Mutating a minibinder against glycine cleavage system H protein

The target is glycine cleavage system H protein from archaeon BMS3Bbin15.

Target sequence: MVTIKAGTKEDCIWEFPDEFYYHEKDHIWAKVEDNKVTFGLDAFGTWGAGGIKQMRTFPLGRTLKKNQAFGNIESGKYIGPMRAPVSGKIIEVNTDVVSNPSSVNQAPYENWIIVIEAGNLDEDLKGLPHGKEGIEKWMKAEIDDYASKDLLKCD

Starting binder sequence: NQLADDAKNFGLILLETNQVSTYAIRKFLEFVAQLLKEDKVPEELKRIAKENAKKLKKRLAEKEAAQ

Predicted complex (target, then binder):
């Protein structure tokens, strides 16, 4: 578990399982178990989205390319894509989460969204944030980027 | 061509969802309008975006008539 903090506010603290891989921009975590990969929204993406009102995904059986949007989330003032960290075929959709997506706000690492069966995993994992140092480097850059856009209210 | 890929997937996701919000449809239509102004986007992808926009405009009108 890696802890990332920005500014001085206590609610600007995010945890990241260091065993997961991450999509850098869409904040999709990827839990790898052999050829099956589970996707969800990480703590920083969940914090940025706020209260998630709607979530949409492609259906079972859809094959995804790396970085292809597999769905989107909608909050009160925001709609954004969820892009696949790795390629694969959707073999499971968490219909409880999709139908009640505010569950992600409560527990983003328990409330997974889809499971895919990967076919090019070794190649697709290259370059994704992973482990303590990889996550810290990535999130420092993300925090700087959000701050430069006046999107980070952590002072 | 990231812009064209984003428009295609956004449109397909919304079309495959029965309970799509009017906000989501309007944001998609804004995105298509920007896409159509881009000379570097292949014409086939612009055509697909227009077709999806037409379908979602119909859904938007149906949702507003049902209000």
């Amino acid at each position: 578990m890696v802890t990332i903090k920005a500014g001085t506010k206590e609610d600007c603290i995010w945890e990241f399982p260091d065993e997961f891989y991450y999509h850098e921009k869409d904040h999709i975590w990827a839990k790898v178990e052999d050829n099956k990969v589970t996707f969800g929204l990480d703590a920083f993406g969940t914090w940025g989205a706020g209260g998630i009102k709607q979530m949409r995904t492609f259906p079972l059986g859809r094959t995804l390319k790396k970085n292809q949007a597999f769905g989107n989330i909608e909050s009160g003032k925001y709609i954004g894509p969820m892009r696949a960290p790795v390629s694969g075929k959707i073999i499971e959709v968490n219909t409880d989460v999709v139908s009640n997506p505010s569950s992600v706000n409560q527990a983003p690492y328990e409330n997974w969204i889809i499971v895919i069966e990967a076919g090019n995993l070794d190649e697709d994992l290259k370059g994704l944030p992973h482990g303590k140092e990889g996550i810290e480097k990535w999130m420092k850059a993300e925090i700087d980027d959000y701050a430069s856009k006046d999107l980070l209210k952590c002072d | 061509n990231q812009l064209a890929d984003d428009a295609k997937n956004f449109g397909l996701i919304l079309l495959e969802t029965n309970q799509v919000s009017t906000y989501a449809i309007r944001k998609f239509l804004e995105f298509v309008a920007q896409l159509l102004k881009e000379d570097k986007v292949p014409e086939e992808l612009k055509r697909i975006a227009k077709e999806n926009a037409k379908k979602l405009k119909k859904r938007l009108a149906e949702k507003e008539a049902a209000q």

Every structure and binding outcome described here comes from computational prediction, and none from measurement.

1. The first mutant changes binder Asn9 to Asp, Ala53 to Leu and Glu64 to Leu. Predicted affinity rises, and all three mutations are kept. On helix 1, Asp9 retains the hydrogen bond and packing with target Gln68 and also meets target Phe58. Binder Phe10 and Gln19 gain contact with target Asn72 and Arg56, respectively. Positions 53 and 64, on helix 3, make no lasting target contact before or after, but no single mutation can be credited.

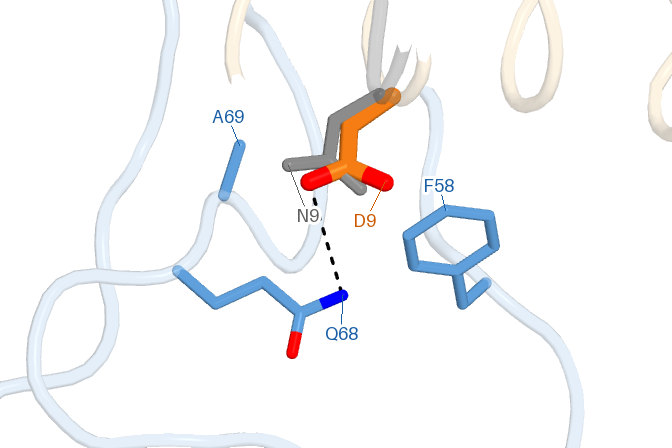
Binder Asn9 to Asp, with the old side chain in gray, the new one in orange, and target Phe58, Gln68 and Ala69 in blue. Throughout, dashed lines are the polar contacts of just the one model drawn; some don't hold up in repeat predictions, and the text doesn't count them.

2. Changing Leu12 to Ala and Glu16 to Trp on helix 1 sends computed binding sharply down. Both original side chains lie against target Phe58, and Glu16 forms a salt bridge with target Arg62. The mutant cannot be placed reliably on the target, plausibly because alanine covers less of the ring and tryptophan offers no negative charge.

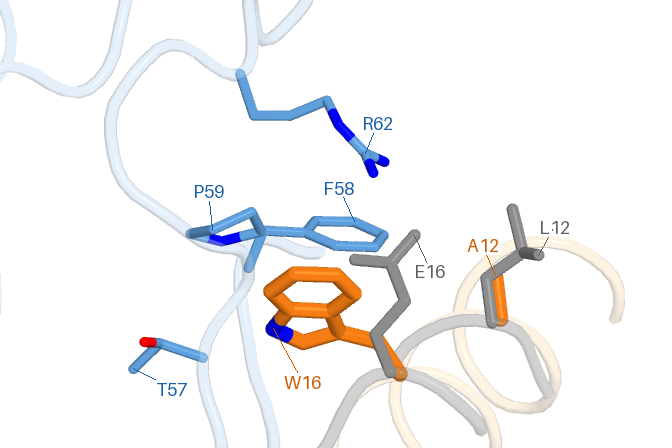
Glu16 to Trp and Leu12 to Ala, beside target Phe58, Pro59 and Arg62.

3. A mutant combining Asp9 to Leu, Leu14 to Phe and Ser21 to Arg scores far below the best design so far. Its binding mode is uncertain. Beforehand, Leu14 rests on target Arg56, while Asp9 and the loop residue Ser21 hydrogen-bond to target Gln68 and Glu74, respectively. Lost polar pairing or added bulk could be responsible.

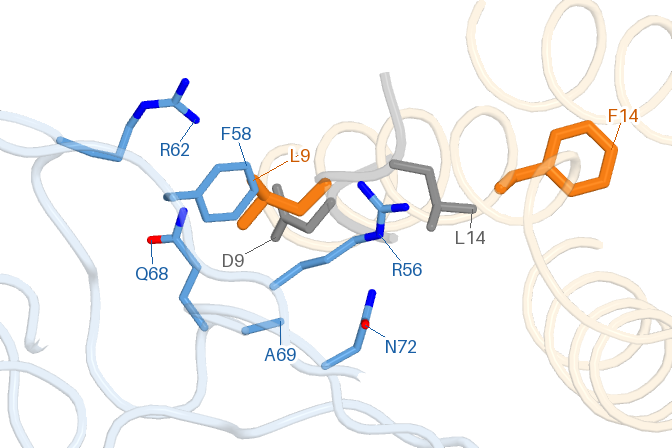
Asp9 to Leu and Leu14 to Phe, near target Arg56, Phe58 and Gln68.

4. Lys27 to Arg, on helix 2, is predicted to be severely damaging. The lysine lies against target Ile79, whereas the arginine mutant finds no dependable position on the target. Charge is conserved, so shape may matter, but this contact does not explain so large a fall.

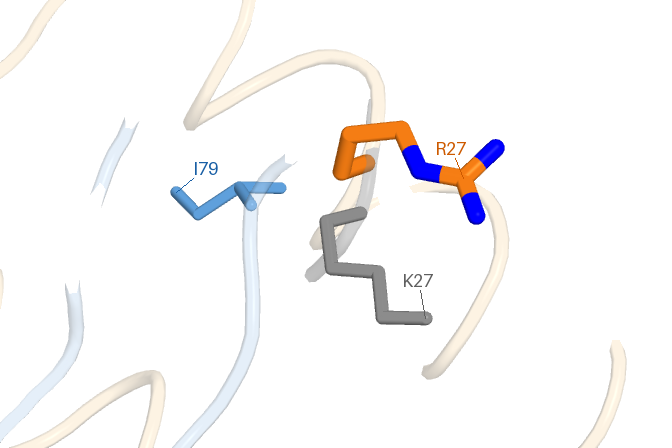
Lys27 to Arg, beside target Ile79.

5. With Asp9 to Glu alone, predicted affinity falls steeply. Glutamate still touches target Gln68, but trades the hydrogen bond to that residue and the contact with target Phe58 for packing and a backbone hydrogen bond at target Ala69. The extra methylene seems to carry the polar group past its preferred partner.

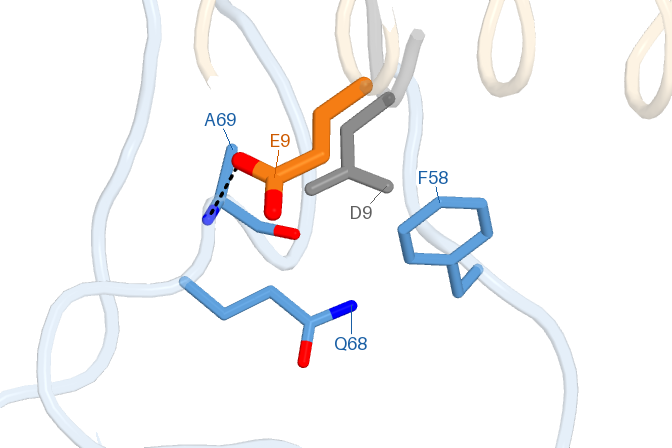
Asp9 to Glu, with target Phe58, Gln68 and Ala69.

6. Asp6 to His, Leu12 to Met and Glu16 to Gly together lower computed binding greatly. No trustworthy complex emerges. These helix 1 mutations remove the acids that pair with target Arg83 and Arg62 and alter the cover over target Phe58. Glycine may also weaken the helix.

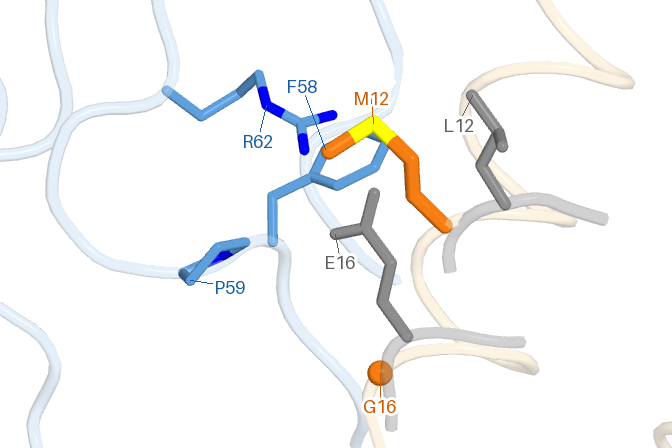
Glu16 to Gly and Leu12 to Met, overlaid on the earlier pose near target Phe58, Pro59 and Arg62.

7. The Tyr23 to Arg mutant scores above the best design so far and replaces it. On helix 2, tyrosine contacts target Glu74, Tyr78 and Ile79. Arginine gives up Tyr78, keeps the others and hydrogen-bonds to the backbone of target Gly76. A long, positive donor probably suits this loop backbone and the acid beside it. Elsewhere, binder Gln2 and Gln19 gain hydrogen bonds to target Asn67 and Gln54, respectively.

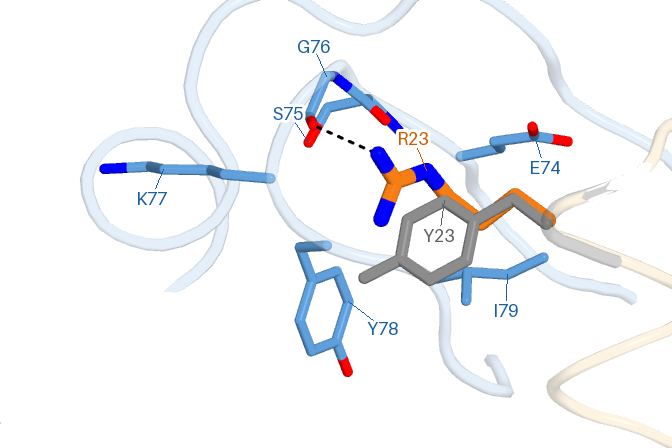
Tyr23 to Arg, among target Glu74, Gly76, Tyr78 and Ile79.

8. Gln2 to Glu, Asp9 to Gln and Ile13 to Lys are jointly predicted to be very damaging. In the best design so far, Gln2 and Asp9 hydrogen-bond to target Asn67 and Gln68, and Ile13 sits against target Arg56, Phe58 and Gly71. The mutant's placement is unresolved. A lysine near Arg56 could be repelled, though the other mutations may share the cost.

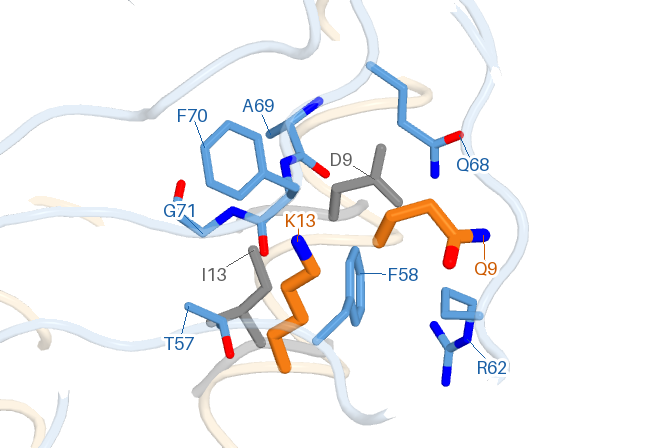
Ile13 to Lys and Asp9 to Gln, overlaid on the earlier pose near target Phe58, Gln68 and Gly71.

9. After Glu16 to Asn and Gln19 to Tyr, predicted affinity falls a long way. Gln19, in the binder's loop, contacts target Gln54 and Arg56, hydrogen-bonding to the former and, through its backbone, to the latter. Tyrosine may fit this polar site poorly, and Asn16 cannot form the salt bridge to target Arg62, but the modelled complex is too uncertain to show either effect.

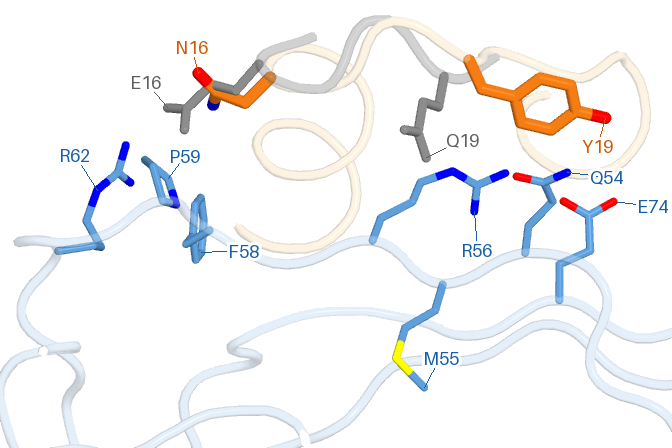
Gln19 to Tyr and Glu16 to Asn, with target Gln54, Arg56, Phe58 and Arg62.

10. Glu16 to Ala by itself scores far below the best design so far. Alanine maintains contact with neither Phe58 nor Arg62 of the target, and binder Gln19 loses its hydrogen bond to target Gln54. Glutamate's reach and charge both appear useful, so its removal may also have hurt mutants 2, 6 and 9.

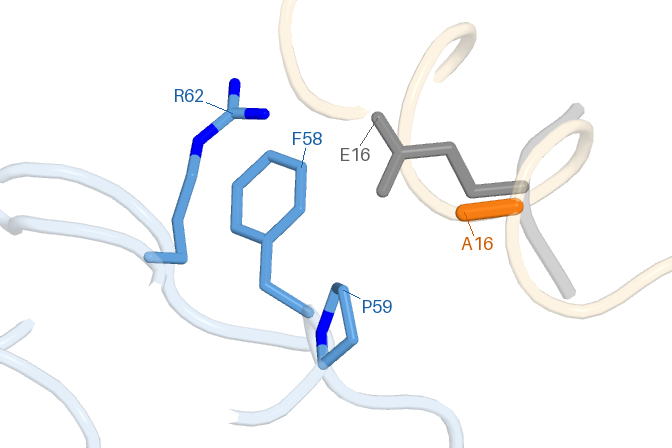
Glu16 to Ala, facing target Phe58, Pro59 and Arg62.

11. When Phe10 to Ile accompanies Arg23 to Asp, computed binding goes down heavily. The mutant has no well-defined bound arrangement. Isoleucine may not replace the ring that lies on target Asn72 and Ile79. Aspartate cannot donate arginine's hydrogen bond to target Gly76 and would bring a like charge near target Glu74.

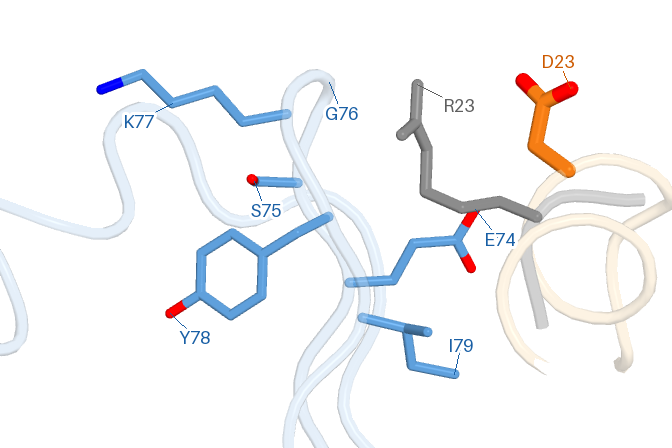
Arg23 to Asp, among target Glu74, Gly76 and Ile79.

12. Pairing Glu16 to Gln with Lys27 to Leu is predicted to be highly damaging. The new contacts cannot be read with confidence. Glutamine has glutamate's length but lacks the charge for target Arg62, while branched leucine may meet target Ile79 differently from lysine. Either change could account for the loss.

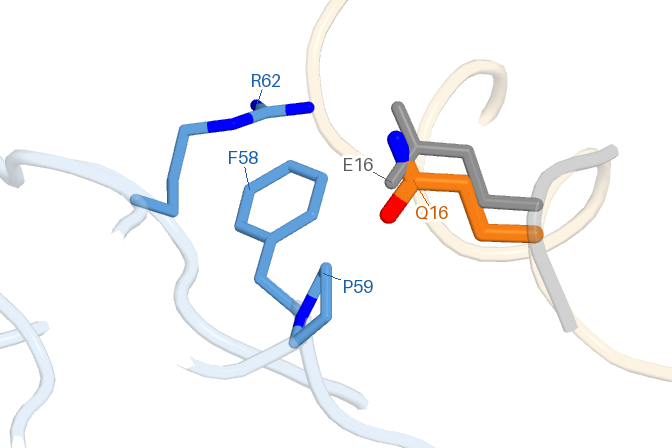
Glu16 to Gln, near target Phe58, Pro59 and Arg62.

13. Asp9 to Ser, Ile13 to Asn and Ala24 to Gly bring a large fall in predicted affinity. The binder's position is left in doubt. Serine may fall short of target Gln68, and asparagine puts a polar group where isoleucine meets target Phe58. Ala24 only grazes target Arg56, Glu74 and Ile79, but glycine could loosen helix 2.

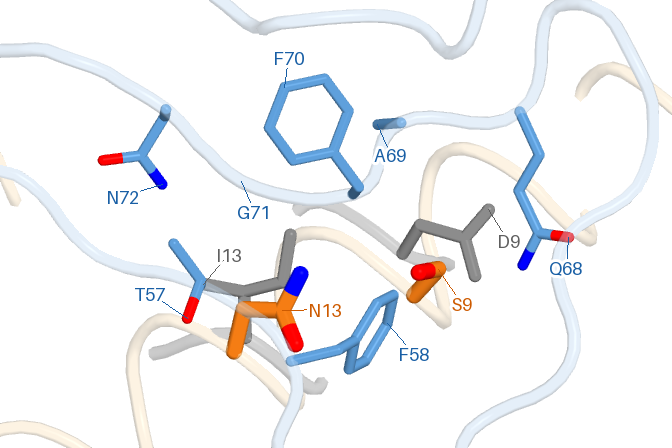
Ile13 to Asn and Asp9 to Ser, overlaid on the earlier pose near target Phe58, Gln68 and Gly71.

14. Ile13 to Met alone drives computed binding far down. Although methionine is also hydrophobic, the mutant docks in no convincing way. The surface formed by target Arg56, Phe58 and Gly71 appears to prefer isoleucine's compact, branched shape to a longer, flexible chain.

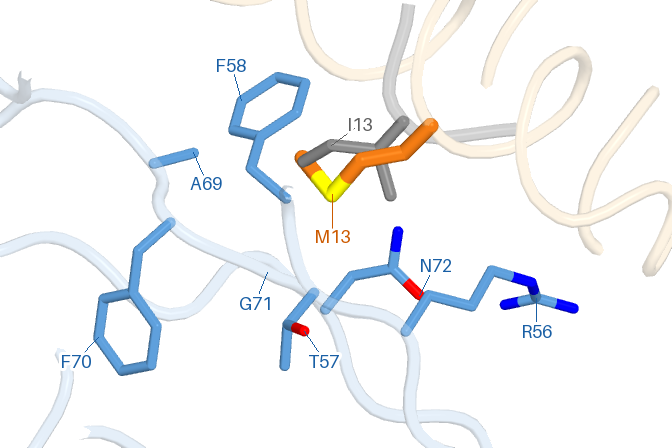
Ile13 to Met, with target Arg56, Phe58 and Gly71.

15. With Asp9 to Asn and Phe31 to Tyr, computed binding goes up, and both mutations are carried forward. The restored Asn9 contacts target Phe58 and hydrogen-bonds to target Gln68 just as aspartate does, suggesting that charge is unnecessary here. On helix 2, Tyr31 brushes target Pro81, whereas phenylalanine has no persistent contact. These small differences do not reveal which mutation helps.

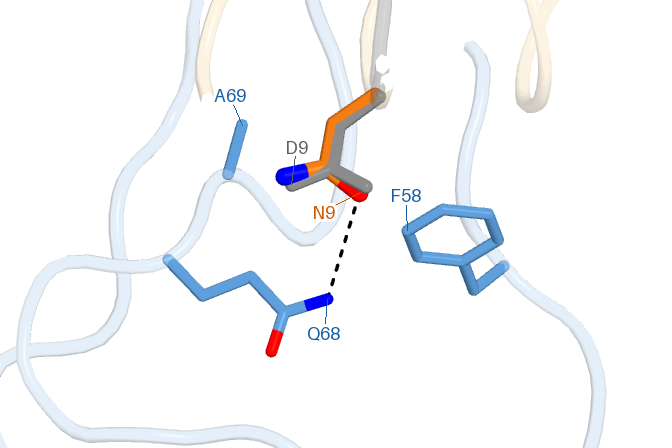
Asp9 to Asn, beside target Phe58, Gln68 and Ala69.

16. The mutant carrying Asn9 to Asp, Gly11 to Ala and Lys27 to Arg scores below the best design so far. Asp9 keeps its packing but loses the hydrogen bond to target Gln68, and position 11 stays off the interface. Arg27 still touches target Ile79 and adds a hydrogen bond to its backbone. Target Glu74 gains a salt bridge with binder Arg23 but loses its hydrogen bond with binder Ser21. Mutant 4 casts suspicion on Arg27, although its share is not isolated here.

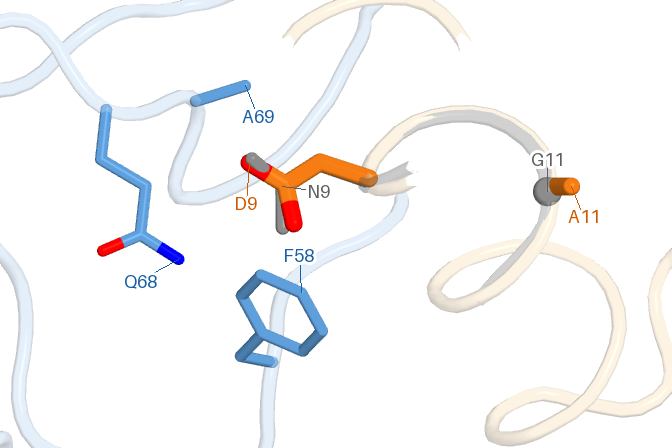
Asn9 to Asp and Gly11 to Ala, with target Phe58, Gln68 and Ala69.

17. Glu51 to Lys is predicted to be tolerated, scoring about level with the best design so far, and is not adopted. Neither side chain steadily engages the target from helix 3, which probably explains why reversing the charge matters little.

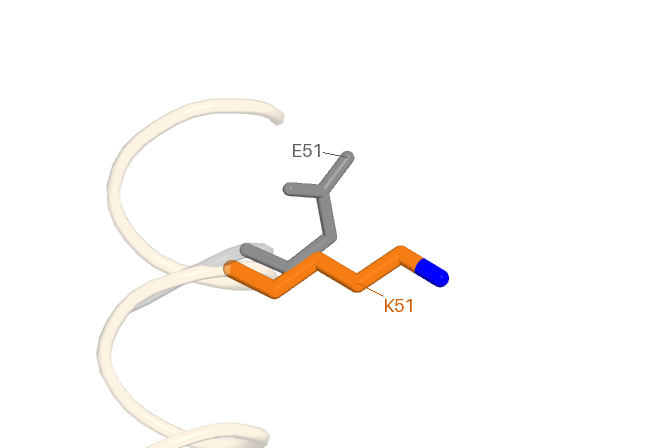
Glu51 to Lys, with no target residue near enough to draw.

The best design overall is mutant 15, which scores far above the start in predicted binding. It carries Tyr23 to Arg, Phe31 to Tyr, Ala53 to Leu and Glu64 to Leu.

Final binder sequence: NQLADDAKNFGLILLETNQVSTRAIRKFLEYVAQLLKEDKVPEELKRIAKENLKKLKKRLAEKLAAQ

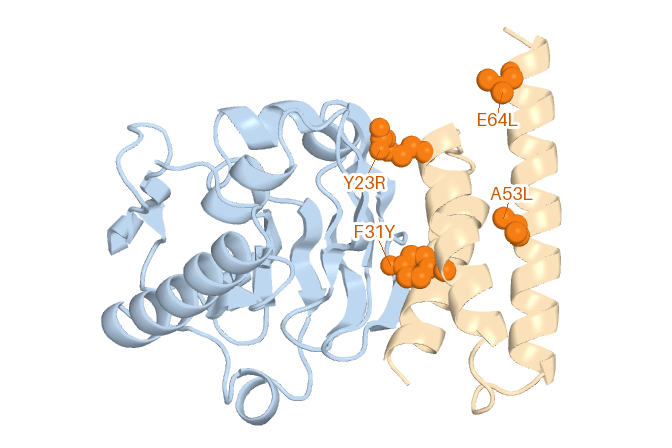
The final complex, with the target in pale blue, the binder in pale orange and side chains that differ from the start as orange spheres.

The predictions favor a binder whose first helix surrounds target Phe58 using positions 9, 12, 13 and 16. Single mutations point to a short polar residue at 9 (Asn or Asp), branched, hydrophobic Ile at 13, and Glu at 16 to reach target Arg62. On helix 2 they favor Arg23 beside target Glu74 and Gly76, and Lys27 against target Ile79.

Other binder positions contribute contacts but are never tested alone. Phe10, Leu12 and Leu14 supply hydrophobic packing, Asp6 pairs with target Arg83, and Gln2, Gln19 and Ser21 supply hydrogen bonds.

The predictions discourage removing the acid at 16, lengthening the side chain at 9, and replacing Ile13 or Lys27. Even exchanges that conserve charge or hydrophobicity can be costly in the models, so this target appears to ask for the matching length and shape as well.